Student: The target is a bacterial carboxymethylenebutenolidase, with this sequence: MTSEDLRRRRLEVLEAHFQSEVDHDWDECLGTFHDVPRYEIVPTGKIHEGRDAVRAYHVGQRDAFPDQHHEHVRIHVADDDTIVTEFDLVGTNTGPFMGLAATGRAFRVPVVAIFSFEGDRITNERVYLDVASLVRQIGRTELLPLIGVENFAAAEMR

The starting design is a 65-residue minibinder: SPNVTEEEVERKARELFKRVSGIPPDQEEFDEKELRNFLEFKGKLLDAYGGDLNKVMAYLEKLLQ

Predicted complex (target, then binder):
């Protein structure tokens, strides 16, 4: 397979990955990962490793935000088996989130998601987003200390 | 004040959980769904503060003011 053919195949895998998340098709979603997937939510410091952990994370997110989806996707192909995506993540809090009842409020946050590949399979997805903005938009600012963002206000410049 | 107990934290955590979940404050027992959700919330709360009950209580007291 040429490097151009591999690049095209990886873009097809990413399209399937994104669509599977919208469809809540977790078998298809996990099928885009390598055998031992790794999923990082960078602002919270949480890492989900292995098929069961990644599935549980996705199920929990879709329980809280069943309509979660991606808008305005931009894709940047890097030379080191890495594809960087930018998009708006959009959803509505219509189910429990972190044990707290739904607020019925919507969110929209810009995201950078970095995908590492081995062949045509994703080995790691690293997600950067403004978690504080997300929880504020859905009306759950009490959750800020629980998701690891409370230190931003206390940071000192040196 | 330095020896916050698990019982005190539980009581305050239940109070906050009821308030933010729209559960009547005089409801003494949770149904199965409410209990599952409360235990998830309490678990996240304790994990965020490394099990430090004084810090958890400070969080709860601040939000219940």
């Amino acid at each position: 397979m040429t490097s151009e053919d591999l690049r095209r195949r990886r873009l097809e895998v990413l399209e399937a990955h994104f669509q599977s998340e919208v469809d809540h098709d977790w078998d298809e979603c996990l099928g885009t990962f390598h055998d031992v997937p790794r999923y990082e939510i960078v602002p919270t410091g949480k890492i989900h490793e292995g098929r069961d952990a990644v599935r549980a994370y996705h199920v929990g997110q879709r329980d809280a935000f069943p309509d979660q989806h991606h808008e305005h996707v931009r894709i940047h192909v890097a030379d080191d088996d890495t594809i960087v995506t930018e998009f708006d993540l959009v959803g509505t809090n219509t189910g429990p989130f972190m044990g707290l009842a739904a607020t019925g409020r919507a969110f929209r946050v810009p995201v950078v998601a970095i995908f590492s590949f081995e062949g045509d399979r994703i080995t790691n997805e690293r997600v950067y987003l403004d978690v504080a903005s997300l929880v504020r938009q859905i009306g759950r600012t009490e959750l800020l200390p629980l998701i690891g963002v409370e230190n931003f206000a206390a940071a000192e410049m040196r | 004040s330095p020896n916050v107990t698990e019982e005190e934290v539980e009581r305050k955590a239940r109070e906050l959980f009821k308030r933010v979940s729209g559960i009547p404050p005089d409801q003494e027992e949770f149904d199965e769904k409410e209990l599952r959700n409360f235990l998830e919330f309490k678990g996240k709360l304790l994990d965020a503060y490394g099990g430090d009950l004084n810090k958890v209580m400070a969080y709860l007291e601040k939000l219940l003011q």

How does it sit on the target?

Tutor: Every structure and outcome we discuss is computed, and none is measured. The binder's three helices meet a target loop around Pro96 to Leu100 and a helical stretch around Glu142 to Leu146. From binder helix 1, Phe17 and Val20 rest on target Leu100, and Val20 makes a backbone hydrogen bond to target Arg140. Along helix 2, Asn37, Glu40, Phe41 and Lys44 line the loop, while Leu45 and Ala48 meet target Leu146. From helix 3, Tyr59 and Leu63 lie against target Glu142.

Student: What happens when the first step changes binder valine 20 to glutamate?

Tutor: The modelled interaction gets much weaker. Valine offers target Leu100 a nonpolar surface, and the glutamate variant has no reliable placement. Burying a charge beside that leucine is probably costly.

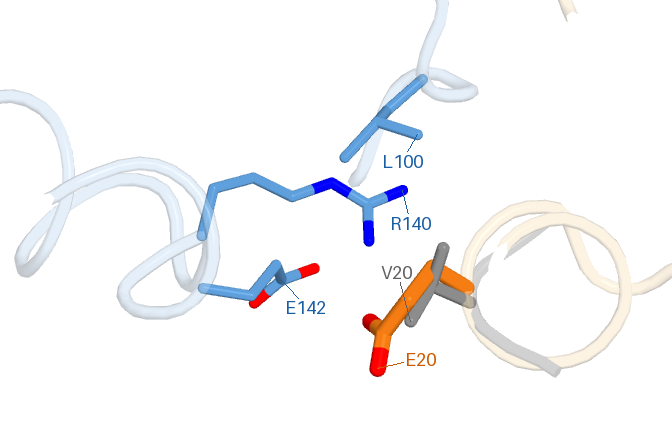
Valine 20 to glutamate, overlaid on the earlier pose, with the old side chain gray, the new one orange, and target Leu100, Arg140 and Glu142 blue. Dashes in these pictures mark polar contacts in a single prediction; some don't hold up in repeat predictions, and the text doesn't count them.

Student: And glutamate 40 to proline, in helix 2?

Tutor: That greatly weakens the modelled interaction. Glu40 lies against target Met98 and Gly99, but with proline the binder's position is uncertain. Proline lacks the backbone NH that a helix uses for hydrogen bonding, so it may distort this one.

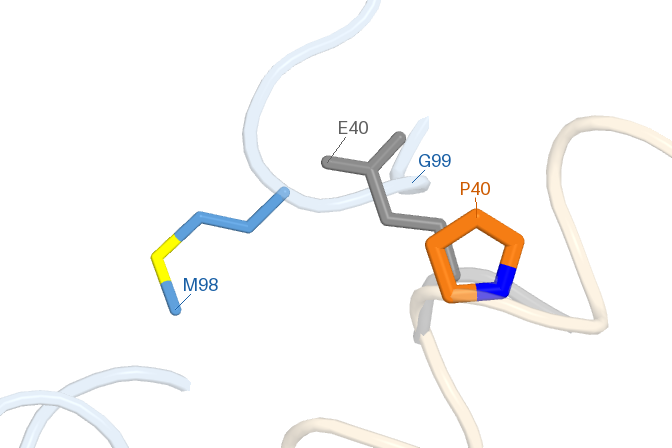
Glutamate 40 to proline, overlaid on the earlier pose, with target Met98 and Gly99.

Student: What about tyrosine 59 to asparagine?

Tutor: The modelled interaction is far weaker. Tyr59 touches target Glu142 and Pro145 and hydrogen-bonds to the Glu142 backbone. Asparagine, which yields no trustworthy pose, is presumably too short to do either job.

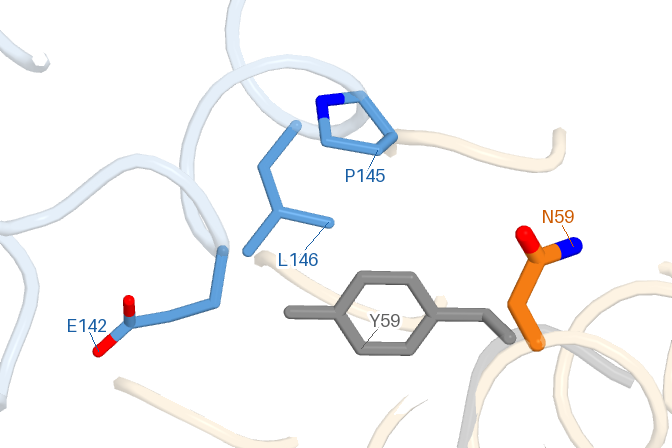
Tyrosine 59 to asparagine, overlaid on the earlier pose, with target Glu142, Pro145 and Leu146.

Student: How does tyrosine 49 to phenylalanine fare?

Tutor: The modelled interaction is about unchanged. Tyr49, in helix 2, only grazes target Pro145 and Leu146. Without its hydroxyl, the ring settles against target Leu146 and Val149, but this nonpolar contact brings no clear gain. The start remains the incumbent, meaning the best design so far, on which each edit is made.

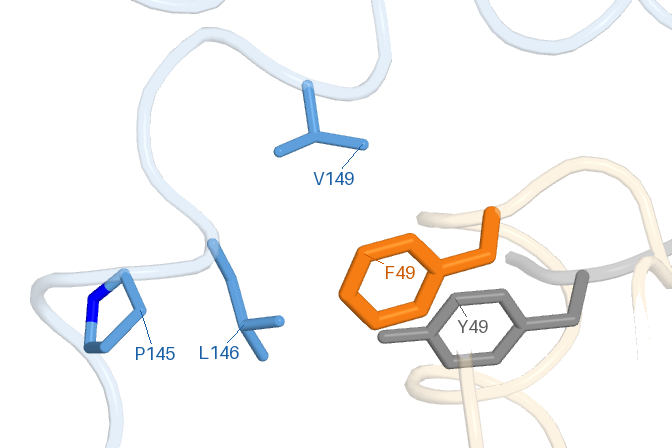
Tyrosine 49 to phenylalanine, with target Pro145, Leu146 and Val149.

Student: Suppose the edit is tyrosine 59 to tryptophan.

Tutor: Then the modelled interaction weakens sharply, and no dependable pose emerges. Tryptophan is aromatic too, but it is bulkier and has its hydrogen-bond donor elsewhere, which may not suit the site by target Glu142 and Pro145.

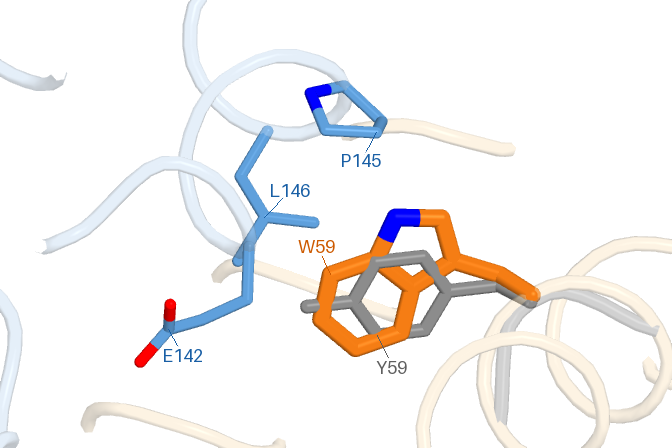
Tyrosine 59 to tryptophan, overlaid on the earlier pose, with target Glu142, Pro145 and Leu146.

Student: What does lysine 44 to histidine do?

Tutor: The modelled interaction gets stronger, and this variant becomes the incumbent. Both side chains lean on target Met98, and binder Phe41 now also reaches target Gly99. A compact, mostly neutral ring may suit methionine better than a flexible, charged chain does.

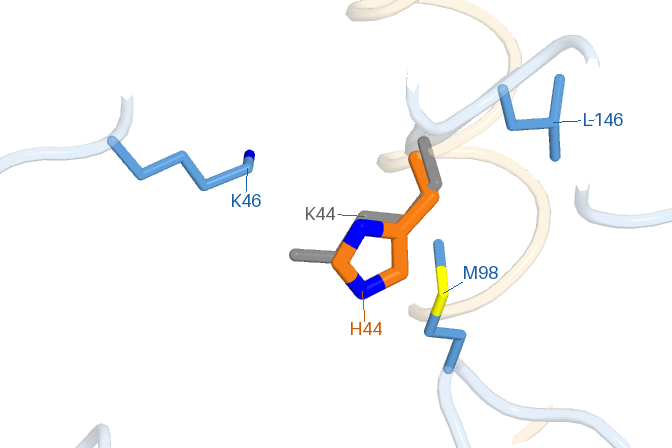
Lysine 44 to histidine, with target Lys46, Met98 and Leu146.

Student: With His44 in place, what comes of leucine 45 to phenylalanine?

Tutor: A much weaker modelled interaction. In the incumbent, Leu45 only brushes target Leu146, yet the larger residue leaves the binder without a convincing placement. The ring might crowd the interface or the binder's own helices.

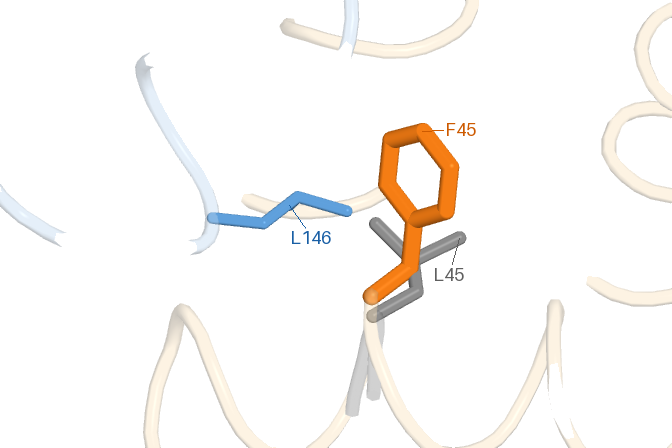
Leucine 45 to phenylalanine, overlaid on the earlier pose, with target Leu146.

Student: And tyrosine 59 to tryptophan on this incumbent?

Tutor: Again the modelled interaction is far weaker. Here Tyr59 rests on target Pro145 and Leu146 and bonds to the Glu142 backbone. Tryptophan keeps only Pro145, and binder Tyr49 loses its contact with target Leu146, suggesting that the bulk disturbs a neighbour too.

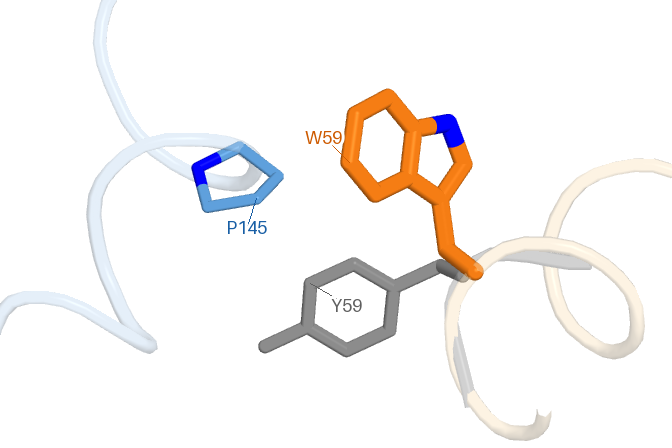
Tyrosine 59 to tryptophan, with the old binder overlaid on the new pose beside target Pro145.

Student: How about tyrosine 59 to leucine?

Tutor: The modelled interaction gets weaker. The binder adopts a different pose, with Leu59 against target His76 in place of Glu142, Pro145 and Leu146. A side chain that is merely nonpolar seems unable to hold the original arrangement.

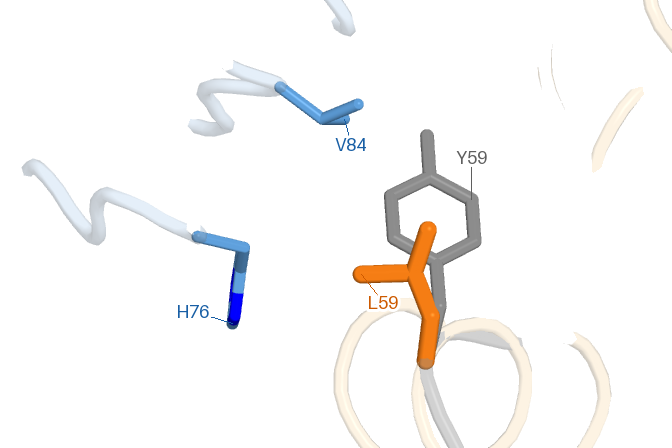
Tyrosine 59 to leucine, with the old binder overlaid on the new pose beside target His76 and Val84.

Student: And tyrosine 59 to phenylalanine?

Tutor: It makes the modelled interaction much weaker. The ring still lies on target Pro145 and Leu146, but the hydrogen bond to the Glu142 backbone is gone. Since only the hydroxyl is removed, this is the cleanest evidence that the bond matters.

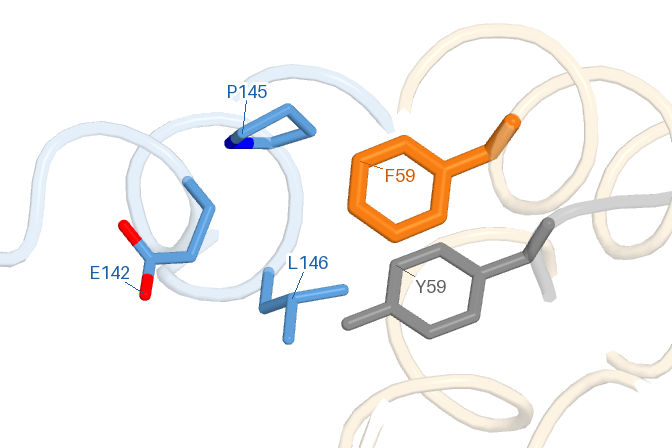
Tyrosine 59 to phenylalanine, with target Glu142, Pro145 and Leu146.

Student: What follows from leucine 63 to asparagine, a turn further along helix 3?

Tutor: The modelled interaction strengthens, so Asn63 joins His44 in the incumbent. Leucine presses against target Glu142, whereas asparagine hardly reaches it. Less contact does not itself explain the gain, though a small polar residue may be a better neighbour for a charged glutamate.

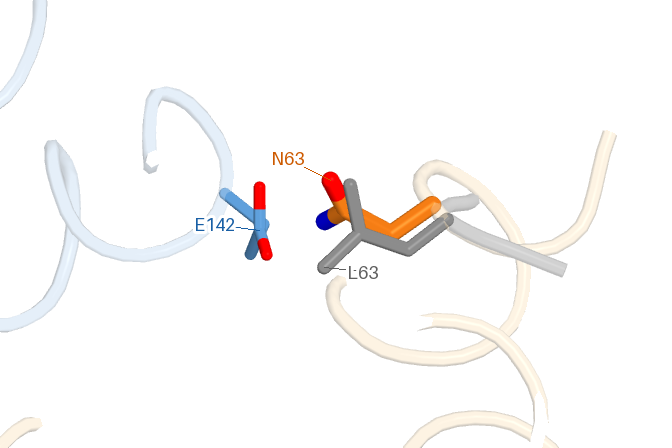
Leucine 63 to asparagine, with target Glu142.

Student: The next step is asparagine 37 to phenylalanine. What happens?

Tutor: The modelled interaction becomes far weaker. Asn37 fits against target Pro96 and Gly99, while the variant's pose is unreliable. Glycine lets a partner come close to the backbone, perhaps too close to leave room for a ring.

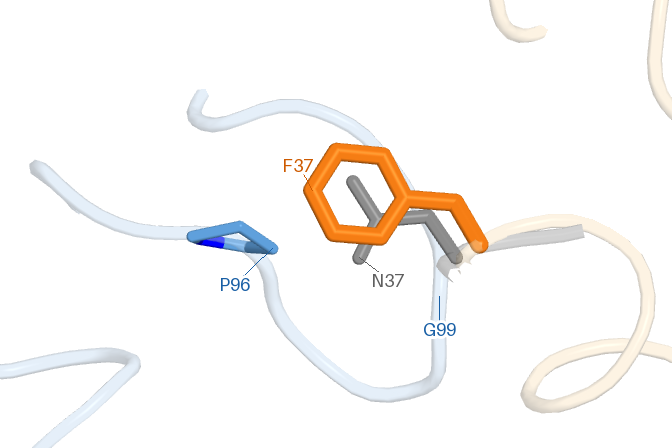
Asparagine 37 to phenylalanine, with target Pro96 and Gly99.

Student: What about phenylalanine 41 to tyrosine?

Tutor: That weakens the modelled interaction greatly. Phe41 sits on target Leu100, and with tyrosine the binder cannot be placed with confidence. The added hydroxyl probably lands in nonpolar surroundings without a partner, unlike that of binder Tyr59.

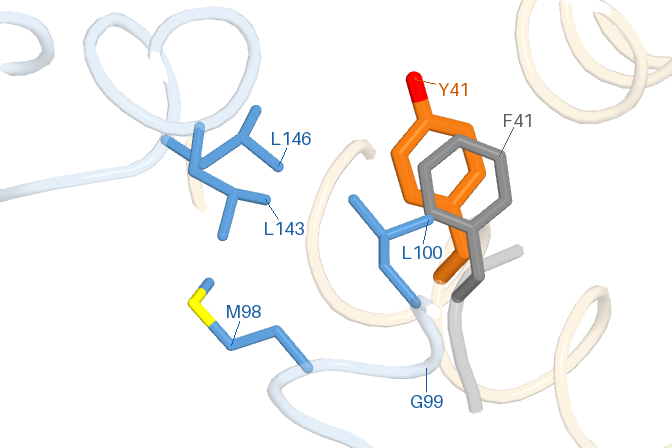
Phenylalanine 41 to tyrosine, with target Met98, Gly99, Leu100, Leu143 and Leu146.

Student: And leucine 45 to tryptophan?

Tutor: The modelled interaction comes out much weaker. Leucine's light touch on target Leu146 gives way to an uncertain pose. As with phenylalanine, a large ring may simply not fit.

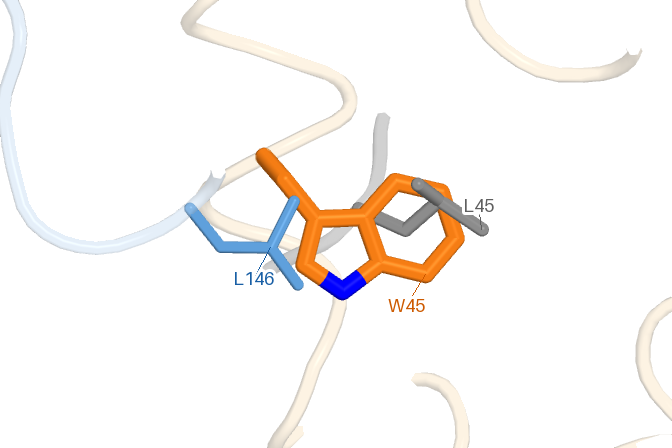
Leucine 45 to tryptophan, overlaid on the earlier pose, with target Leu146.

Student: How does valine 20 to glutamate fare alongside His44 and Asn63?

Tutor: Here too the modelled interaction is far weaker. Valine still touches target Leu100 and bonds through its backbone to Arg140, while glutamate gives no credible pose. The nearby arginine apparently cannot compensate for putting a charge here.

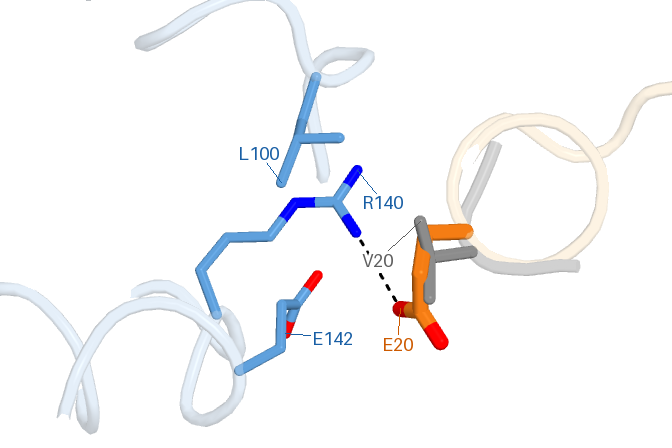
Valine 20 to glutamate, with target Leu100, Arg140 and Glu142.

Student: What about valine 20 to tyrosine?

Tutor: The modelled interaction weakens. Tyrosine keeps the contact with target Leu100 and the backbone bond to Arg140, and it also reaches Glu142. Those contacts do not explain the loss, though the rigid ring may fit awkwardly.

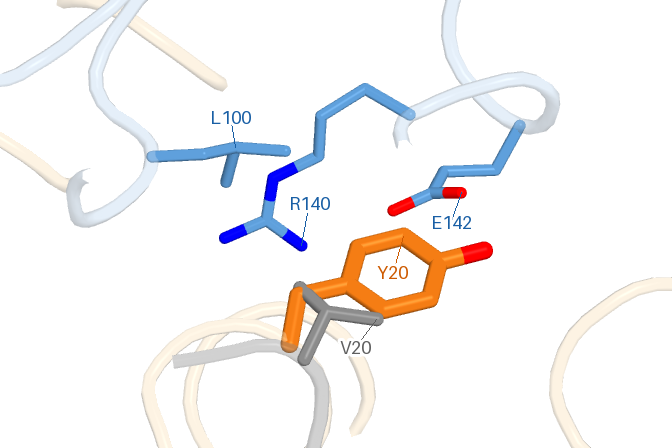
Valine 20 to tyrosine, with target Leu100, Arg140 and Glu142.

Student: And leucine 45 to phenylalanine on the present incumbent?

Tutor: Once more, the modelled interaction gets much weaker. Leucine skims target Leu146, and phenylalanine leaves the pose in doubt. Such sensitivity at so slight a contact suggests that Leu45 may help the binder keep its shape.

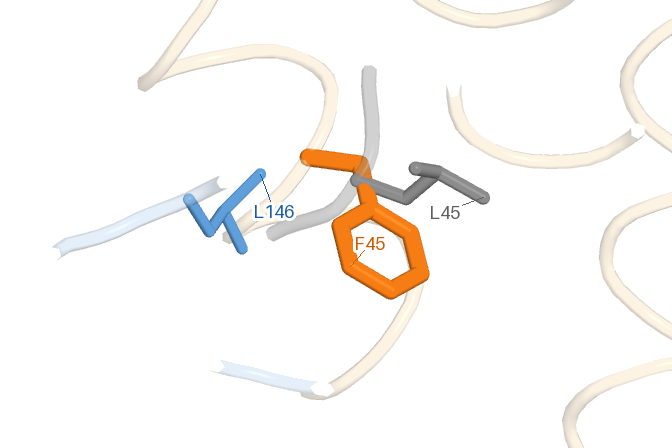
Leucine 45 to phenylalanine, with target Leu146.

Student: What does valine 20 to leucine do?

Tutor: It makes the modelled interaction stronger, and Leu20 is carried forward. Leucine retains target Leu100 and the backbone bond to Arg140 while extending to Glu142. Tyrosine has those same partners, so the difference probably lies in shape, with a moderately sized aliphatic chain filling the space more comfortably.

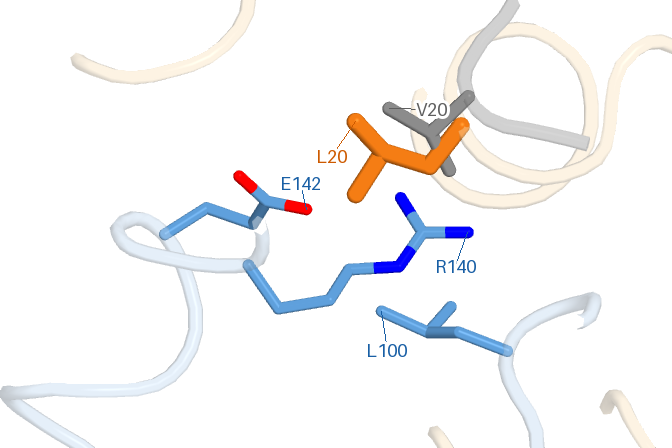
Valine 20 to leucine, with target Leu100, Arg140 and Glu142.

Student: And tyrosine 59 to serine?

Tutor: The modelled interaction is much weaker, with no reliable pose. Serine has a hydroxyl, but it likely cannot reach the backbone of target Glu142, and it has no ring to cover Pro145 and Leu146.

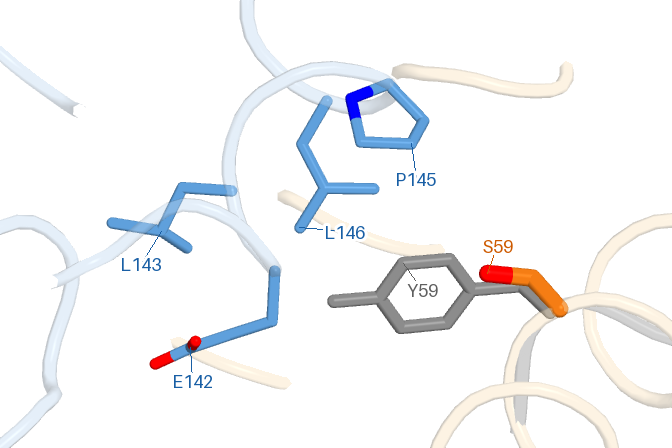
Tyrosine 59 to serine, overlaid on the earlier pose, with target Glu142, Leu143, Pro145 and Leu146.

Student: Which design ranks best overall?

Tutor: The one combining lysine 44 to histidine, leucine 63 to asparagine and valine 20 to leucine. Its modelled interaction is far stronger than that of the start, and its interface is predicted with confidence. Its sequence is: SPNVTEEEVERKARELFKRLSGIPPDQEEFDEKELRNFLEFKGHLLDAYGGDLNKVMAYLEKNLQ

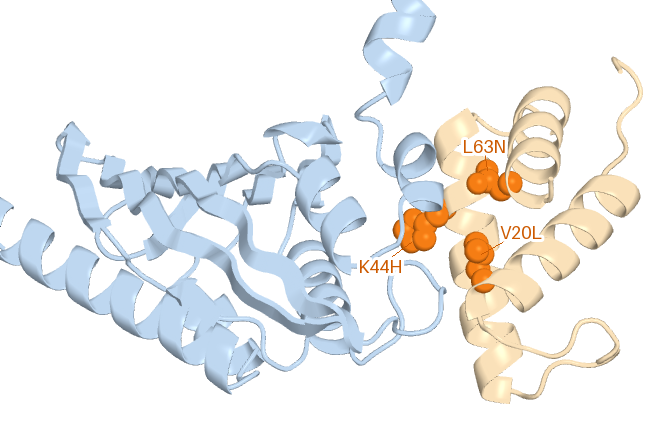
The whole final complex, with the target pale blue, the binder pale orange, and the changed side chains Leu20, His44 and Asn63 as orange spheres.

Student: So what does this target want from a binder?

Tutor: The predictions favor nonpolar cover for target Leu100, supplied by binder Phe17, Leu20 and Phe41, with leucine the best of the residues tried at 20. Nearby, Leu20 makes a backbone hydrogen bond to target Arg140, and binder Ser21 bonds to the backbone of target Ala101. Along target Pro96, Met98 and Gly99, they favor a small Asn37, a helix-compatible Glu40 and histidine over lysine at 44.

On the target's helical stretch, they favor tyrosine at binder position 59 over every replacement tried, with its ring on Pro145 and Leu146 and its hydroxyl bonded to the Glu142 backbone. Binder Ala48 and Tyr49 also cover target Leu146, with phenylalanine about as good at 49, and asparagine is preferred to leucine at 63.

They argue against glutamate or tyrosine at binder position 20, proline at 40, an added hydroxyl at 41, and large rings at 37 or 45. Matching a side chain's size and polarity to its site appears to matter more than simply adding contact.